Designing an antibody Fv against glutaredoxin

The target is glutaredoxin, a small redox protein of the thioredoxin fold family. The site of interest takes in one face of a helix, the strand beside it and the loops nearby, and it mixes nonpolar side chains with charged ones, most of them acidic.

Target sequence: MELRIYTKTLSSCPQCDLTCREAAKLEGVDVQVFEGIDLPENAHLLEAFKSRPAPLLSAPIVTVHDDEGNEVDSWAGFIPAKIKALA

The binder is an antibody Fv, and its starting sequences are: VH: QVQLVQSGAEVKKPGASVKLSCKASGFSFSVLYLSWVRQAPGQGLEWMGEIILIFGTTNYAQKFQGRVTITADTSTSTAYMELSSLRSEDTAVYYCARVLFFVTNKGGFKAVQGFYSWGQGTLVTVSS VL: DIQMTQSPSSLSASVGDKVTITCHASQGISNYLAWYQQKPGKAPKPLIYAASSLYSGVPSRFSGGGSGADYTLTISSLQPEDFATYYCQQSNSYPYTFGQGTKVEIK

The predicted pose of the binder on its target:
């Protein structure tokens, strides 16, 4: 299992902080932190998230990947129940 | 624009301590992975240590263990590096540098993007 | 500690020349390798991360290659603004270590 957390850099993001802190408690889960989803050089990535059939419109953006690299879940914002369920 | 702005030059005597600051400007200090790197005059770059705020960890190069302390104050978006028991060979420009993309797993951290942005540097001169 | 050795220590080249700088690690570093450009009195500027990936805004004449313990930085057509010292750096193992630098002088 791999958890990818995309945080924003240009403004305060309390939900990013809460998400990263909760994810840091997980054991046996690889966590990737990508800072700067709101930076201009990453506009194409942010637009891809916004353009999904179920759009992801706010930071943090979180994706979950199985051991084969397939995305098995995604959400926007701080949802502690979803993070804890990965334990 | 993300910028790291460092404190001004320092002149110190041997045996003193110095505390340098590195303020994040134009971005949130919510997730911090930051290193301190120094460069003696005419010499190469030397990594001193790091703070990874969201995991509550600091790591120091063994050469500086016991003399260096790296801290951060999230309310002011500022990181600090304190170096004690200064010697003339500590004369250098000290840089702070930030990592934006990293991977964590059991047993450590790897800075995938290396040092994405650097402060302007702070000269510390240690002379008797 | 992982020792990083750059070659050459310095070189002189003309505008338009292809320049290659090598970086040898004392053990494998699994592509956790970055390159920086530094001009006198300035902080290092990031060029390459993960051995071969360009940082945003870096001209395409810069490229990185290699794997294992041996890596290269290539400037395909040297420009006047490329006069600088270049450093490699590994982030595979603590302490993170830098090469000694390669000074590139324009003829």
């Amino acid at each position: 299992m791999e958890l990818r957390i995309y945080t924003k850099t240009l403004s305060s993001c309390p939900q990013c902080d809460l998400t990263c802190r909760e994810a840091a408690k997980l054991e046996g889960v690889d966590v990737q932190v990508f800072e700067g989803i709101d930076l201009p050089e990453n506009a194409h990535l942010l637009e891809a998230f916004k353009s999904r059939p179920a759009p992801l419109l706010s930071a943090p953006i979180v994706t979950v990947h199985d051991d084969e690299g397939n995305e098995v879940d995604s959400w926007a914002g701080f949802i502690p129940a979803k993070i804890k369920a990965l334990a | 624009q993300v910028q790291l702005v460092q404190s001004g030059a320092e002149v110190k005597k041997p045996g003193a301590s110095v505390k340098l600051s590195c303020k994040a400007s134009g971005f949130s200090f919510s997730v911090l992975y930051l290193s301190w790197v120094r460069q003696a005059p005419g010499q190469g770059l030397e990594w001193m240590g790091e703070i990874i705020l969201i995991f509550g960890t600091t790591n120091y190069a063994q050469k500086f263990q016991g003399r260096v302390t790296i801290t951060a104050d999230t309310s002011t978006s500022t990181a600090y590096m304190e170096l004690s028991s200064l010697r003339s060979e500590d004369t250098a420009v000290y840089y702070c540098a930030r990592v934006l993309f990293f991977v964590t797993n059991k047993g450590g951290f790897k800075a995938v993007q290396g040092f994405y942005s650097w402060g302007q540097g702070t000269l510390v001169t240690v002379s008797s | 500690d992982i020792q990083m050795t750059q070659s050459p220590s310095s070189l002189s080249a003309s505008v338009g020349d292809k320049v290659t700088i090598t970086c040898h690690a004392s053990q494998g570093i699994s592509n956790y390798l970055a390159w920086y450009q530094q001009k006198p009195g300035k902080a290092p500027k990031p060029l390459i991360y993960a051995a071969s990936s360009l940082y945003s805004g870096v001209p395409s004449r810069f490229s990185g290659g290699g794997s294992g313990a041996d890596y290269t930085l290539t400037i395909s057509s040297l420009q006047p603004e490329d006069f600088a010292t270049y450093y490699c750096q590994q982030s595979n193992s603590y302490p993170y270590t830098f090469g000694q630098g390669t000074k590139v002088e324009i003829k």

Binder residues carry H: for the heavy chain or L: for the light chain, numbered sequentially along each chain rather than by an antibody scheme. Residues without a prefix belong to the target. Nothing here is measured in a lab: every structure is computed, and every effect is judged from the modelled interface.

Each variant is made from the best design so far, called the current lead, and compared with it. At the outset that is the starting design, which the modelling cannot place on the target with confidence.

1. What does H:V99T do near the start of CDR-H3? Prediction: the variant ranks worse than the starting design. Threonine has nearly the shape of valine, with a hydroxyl in place of one methyl group, so the mutation mainly adds polarity. Neither version has a reliable placement on the target, which leaves no contacts to explain the drop. H:Val99 stays.

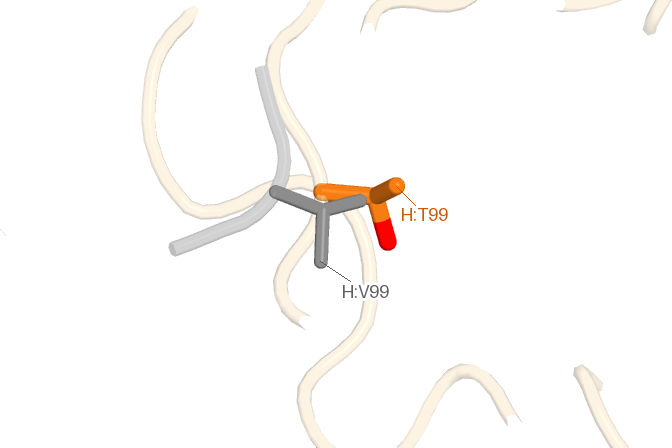
H:V99T, with the old binder laid onto the new pose, the old side chain in gray and the new one in orange; target residues, blue in these close-ups, are too distant to be drawn here. Each close-up shows one of several predicted models, with close polar atoms joined by dashes; only those that persist from model to model count as bonds in the text.

2. How does H:V112L fare toward the other end of CDR-H3? Prediction: it is expected to hurt. Leucine keeps the position nonpolar but is one carbon larger and branches farther from the backbone. The binding mode is uncertain both before and after, so the loss cannot be traced to any target residue, and the mutation is dropped.

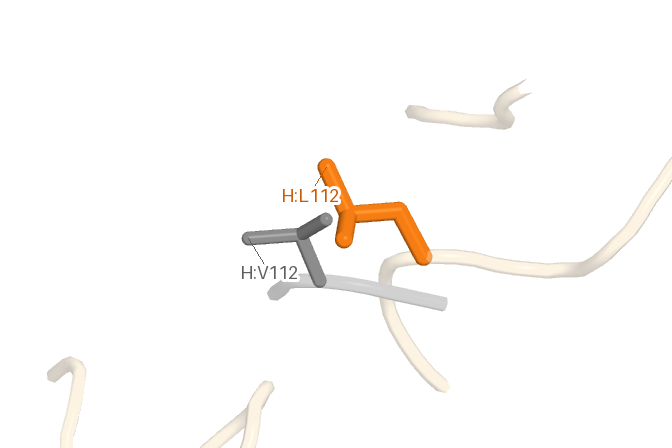
H:V112L, with no target residue near enough to be drawn.

3. What is the effect of H:L100G, also in CDR-H3? Prediction: the modelled interaction gets weaker. Glycine removes the side chain and gives the backbone much more freedom. A more flexible loop generally costs more to order against a partner, but with no trustworthy pose for either design, that is only a possible reason. The current lead keeps its leucine.

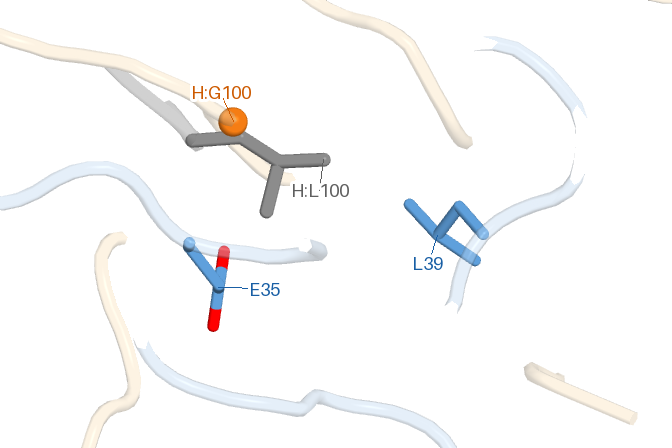
H:L100G, shown with the target's Glu35 and Leu39.

4. And H:L100F, which puts an aromatic ring at the same position? Prediction: this variant also ranks worse. Phenylalanine offers more nonpolar surface than leucine, in a flatter and more rigid form. The Fv still has no well-defined position on the target, so all we learn is that extra bulk here does not improve the starting design.

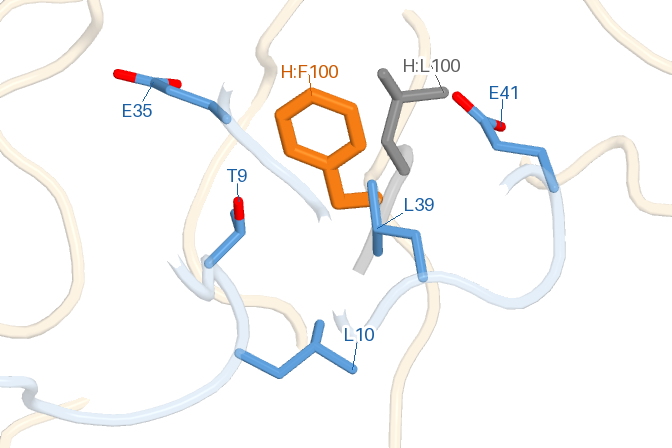
H:L100F, with the old binder laid onto the new pose, shown with the target's Thr9, Leu10, Glu35, Leu39 and Glu41.

5. What happens with H:K106L in the middle of CDR-H3? Prediction: binding is predicted to weaken. A flexible, positively charged side chain gives way to a nonpolar one. Losing a positive charge could be unfavorable near an acidic site, but neither model is certain enough to show what this residue touches. H:Lys106 is retained.

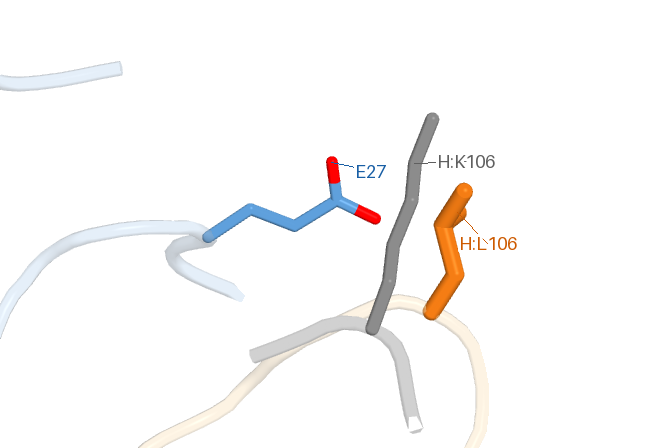
H:K106L, with the old binder laid onto the new pose, shown with the target's Glu27.

6. Moving to CDR-H1, how does H:S28M compare? Prediction: affinity is predicted to be lower. The mutation trades a small hydroxyl side chain, able to give and accept hydrogen bonds, for a long and largely nonpolar one. The docking remains unresolved with either residue, so contacts offer no explanation. The serine stays.

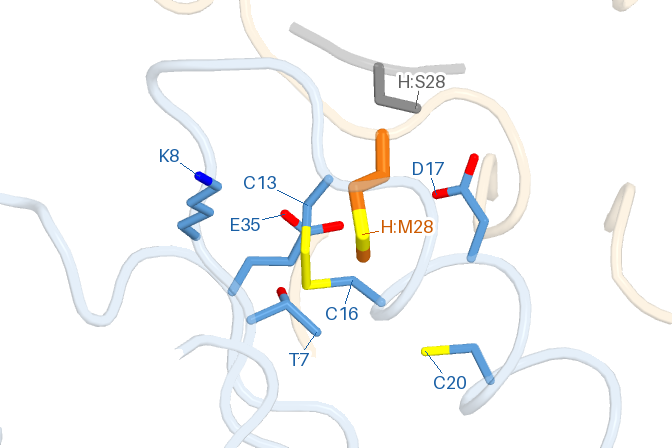
H:S28M, with the old binder laid onto the new pose, among target residues including Lys8, Asp17, Cys20 and Glu35.

7. Back in CDR-H3, what does H:L100V do? Prediction: it ranks worse than the current lead. Valine is nonpolar like leucine, but shorter and branched right next to the backbone. Again there is no dependable pose to interpret. Glycine, phenylalanine and valine all fall behind leucine, which suggests that neither size nor greasiness alone describes what suits this position.

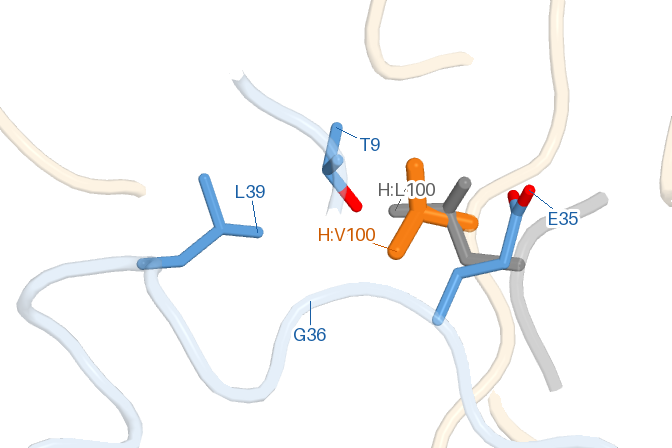
H:L100V, shown with the target's Thr9, Glu35, Gly36 and Leu39.

8. What comes of H:T104K, in the middle of CDR-H3? Prediction: the modelled interaction gets far stronger. With threonine the Fv has no reliable placement, whereas with lysine it settles onto the target, and the backbone of H:Lys104 hydrogen bonds to the backbone of the target's Val31, in the strand. That bond does not use the lysine side chain, so it does not by itself explain why lysine is preferred. The longer side chain may let the loop take a shape that fits the strand, or its charge may complement the acidic surroundings, although no salt bridge from it is seen. This variant becomes the current lead.

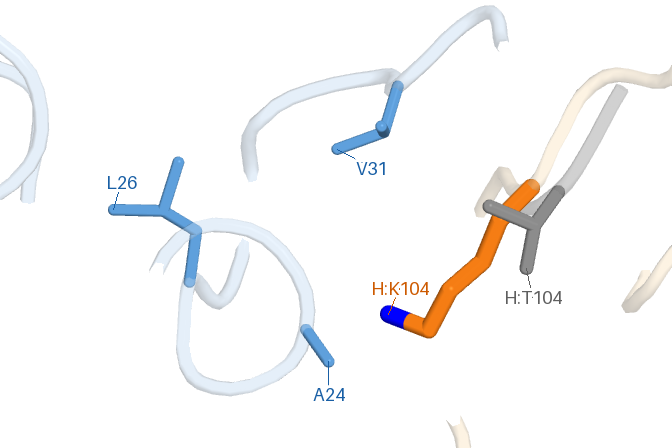
H:T104K, shown with the target's Ala24, Leu26 and Val31.

9. How does the current lead respond to H:Y116A, at the end of CDR-H3? Prediction: the variant ranks far worse. H:Tyr116 hydrogen bonds to Glu41 in a target loop, while alanine makes no consistent contact with the target. Tyrosine holds a hydroxyl at the end of a long, rigid side chain, a good arrangement for reaching a carboxylate. Alanine has neither the reach nor the donor, which probably accounts for much of the loss. The tyrosine is kept.

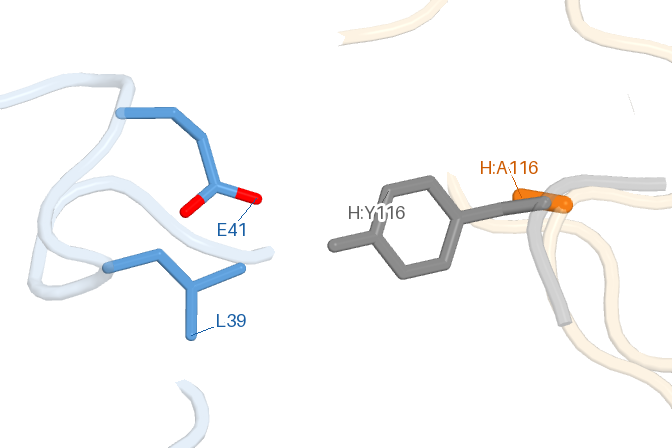
H:Y116A, shown with the target's Leu39 and Glu41.

10. What about H:L100I, which swaps a CDR-H3 leucine for its isomer? Prediction: it is expected to hurt a great deal. H:Leu100 rests against the target's Glu35 and forms a backbone hydrogen bond with it. Isoleucine does both as well, so the contacts do not explain the result. Taken with the three earlier substitutions here, it suggests that leucine's particular shape matters, perhaps for how the loop packs. Leucine remains in place.

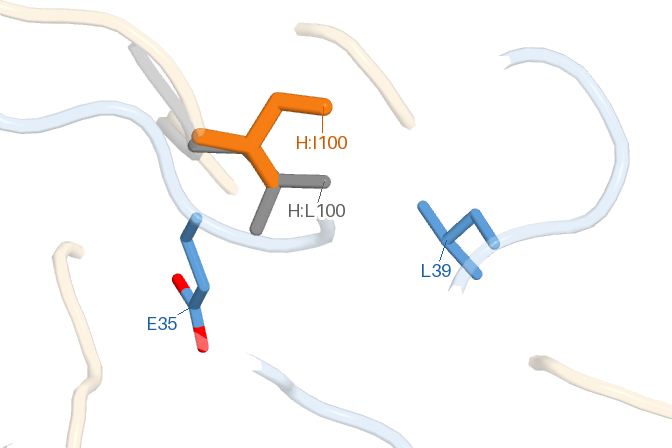
H:L100I, shown with the target's Glu35 and Leu39.

11. In CDR-H2, what is the effect of H:F55V? Prediction: binding is predicted to weaken sharply. H:Phe55 lies against Ala24 on the target's helix, and with valine the whole Fv loses its well-defined placement. An alanine leaves a shallow nonpolar spot on a helix surface that a broad ring can cover, and valine is plausibly too short to do the same. The mutation is not carried forward.

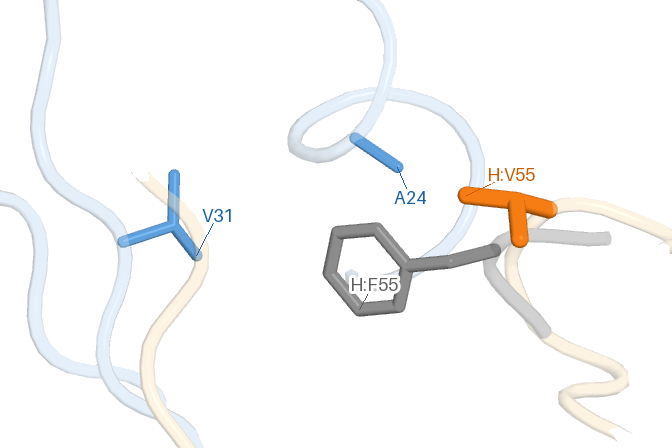
H:F55V, shown with the target's Ala24 and Val31.

12. How does H:I54L fare one position earlier in CDR-H2? Prediction: the variant ranks better. H:Ile54 sits against Cys20 and Arg21 of the target's helix, and leucine keeps both contacts while also reaching Ala24. Moving the branch outward seems to spread the side chain over more of this helical face. The interface shifts elsewhere too: H:Val2 gains a contact with Leu39, H:Phe27 gains contacts with Leu10 and Ser11, and H:Ser28 loses a backbone hydrogen bond to Thr9. The benefit may therefore come partly from a small resettling of the Fv. The current lead now carries H:I54L + H:T104K.

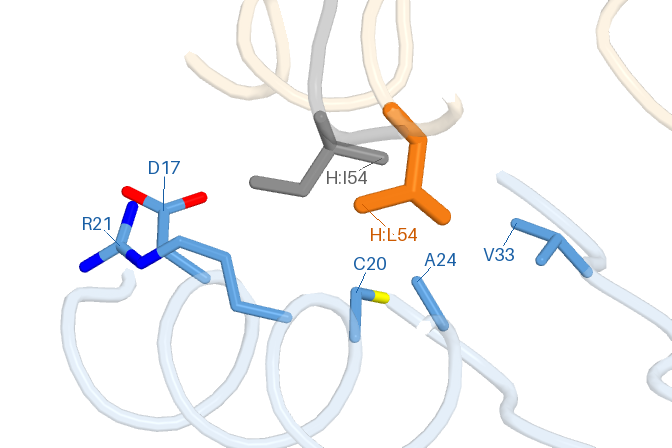
H:I54L, shown with the target's Asp17, Cys20, Arg21, Ala24 and Val33.

13. What does H:F101I do in CDR-H3? Prediction: affinity is predicted to be higher. Phenylalanine and isoleucine both lie against Gln32 and Phe34 on the target's strand, so no new partner accounts for the gain. Isoleucine branches next to the backbone and tends to favor an extended conformation, which may suit a residue running alongside a strand. Its smaller size might also fit more easily beside Phe34. The mutation joins H:I54L + H:T104K in the current lead.

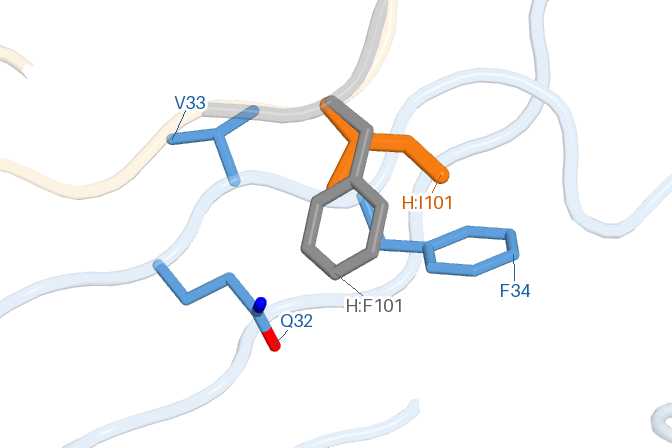
H:F101I, shown with the target's Gln32, Val33 and Phe34.

14. At the end of CDR-H3, how does H:Y116L compare? Prediction: the modelled interaction gets much weaker. In the current lead, H:Tyr116 both hydrogen bonds to the target's Glu41 and presses against it. With leucine, the complex can no longer be modelled with confidence. Leucine has more bulk than alanine but likewise lacks a ring and a hydroxyl. Both results fit a need for a long side chain with a polar tip, though neither separates the ring's contribution from the hydroxyl's. H:Tyr116 stays.

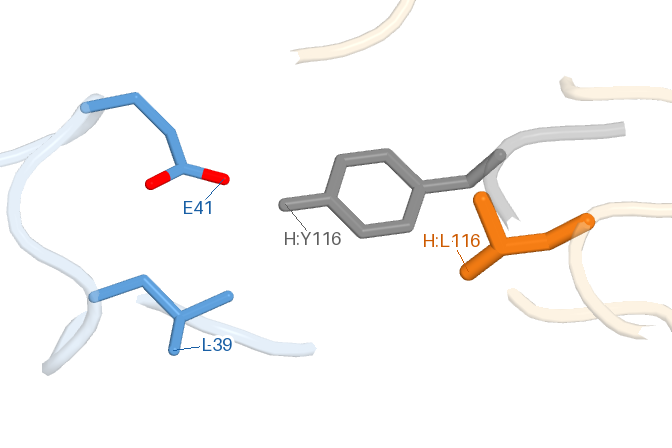
H:Y116L, shown with the target's Leu39 and Glu41.

15. What does H:L100I do now that H:I54L + H:F101I are present? Prediction: it ranks far worse here too. Leucine still has its backbone hydrogen bond and packing contact with the target's Glu35, but this time the isoleucine variant has no reliable pose at all. The preference for leucine thus holds in both backgrounds, even though isoleucine is favored next door at H:101. How a substitution fares evidently depends on its exact place along the loop. The current lead is unchanged.

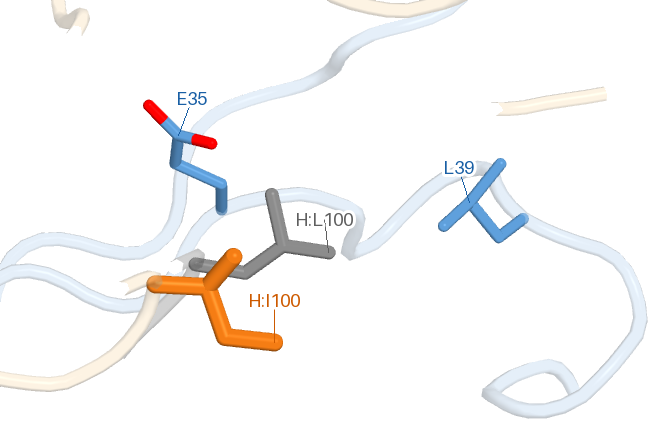
H:L100I in the updated background, shown with the target's Glu35 and Leu39.

The best design overall is variant 13, which carries H:I54L + H:F101I + H:T104K. It ranks far better than the starting design, and its predicted interface is confident.

Final sequences: VH: QVQLVQSGAEVKKPGASVKLSCKASGFSFSVLYLSWVRQAPGQGLEWMGEIILLFGTTNYAQKFQGRVTITADTSTSTAYMELSSLRSEDTAVYYCARVLIFVKNKGGFKAVQGFYSWGQGTLVTVSS VL: DIQMTQSPSSLSASVGDKVTITCHASQGISNYLAWYQQKPGKAPKPLIYAASSLYSGVPSRFSGGGSGADYTLTISSLQPEDFATYYCQQSNSYPYTFGQGTKVEIK

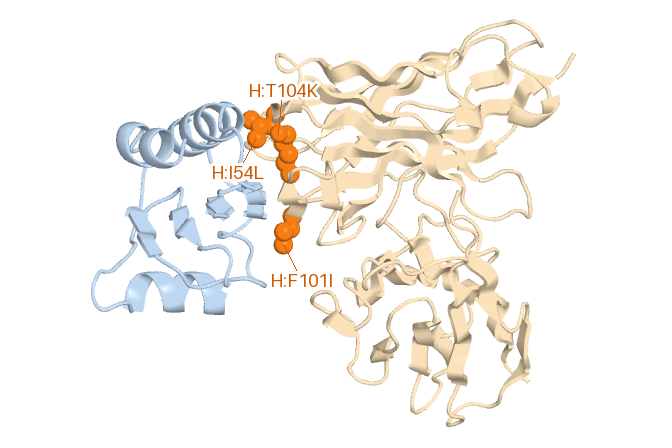
The whole final complex, with the target in pale blue, the binder in pale orange and the side chains that differ from the start as orange spheres.

So what does this glutaredoxin want from a binder? The predictions favor, first, an extended CDR-H3 running along its strand. H:Leu100, H:Phe102 and H:Lys104 form backbone hydrogen bonds with the target's Glu35, Val33 and Val31, the alternating pattern of antiparallel strands. H:Ile101 lies against Gln32 and Phe34, H:Val103 against Gln32, and H:Asn105 against Asp30. The preferred side chains are leucine at H:100, isoleucine over phenylalanine at H:101, and lysine over threonine at H:104.

On the target's helix, the predictions favor nonpolar side chains with enough reach: leucine at H:54 across Cys20, Arg21 and Ala24, and phenylalanine at H:55 over Ala24. The acidic residues take polar partners, notably H:Tyr116 for Glu41. The final model also has H:Arg98 in a salt bridge with Glu35, H:Ser30 hydrogen bonded to Asp17, and H:Phe27 lying along the loop from Thr9 to Ser12, though no variant tests those three. H:Ser28 hydrogen bonds to Thr9 and Glu35, and the light chain adds only L:Ser56 against Glu41.

The changes to avoid, by these predictions, are replacing H:Leu100 even with its isomer, shrinking H:Phe55 to valine, and swapping H:Tyr116 for an aliphatic residue. H:V99T, H:V112L, H:K106L and H:S28M are also disfavored, but they are tried only before the Fv has a defined pose, so they say less about the final interface.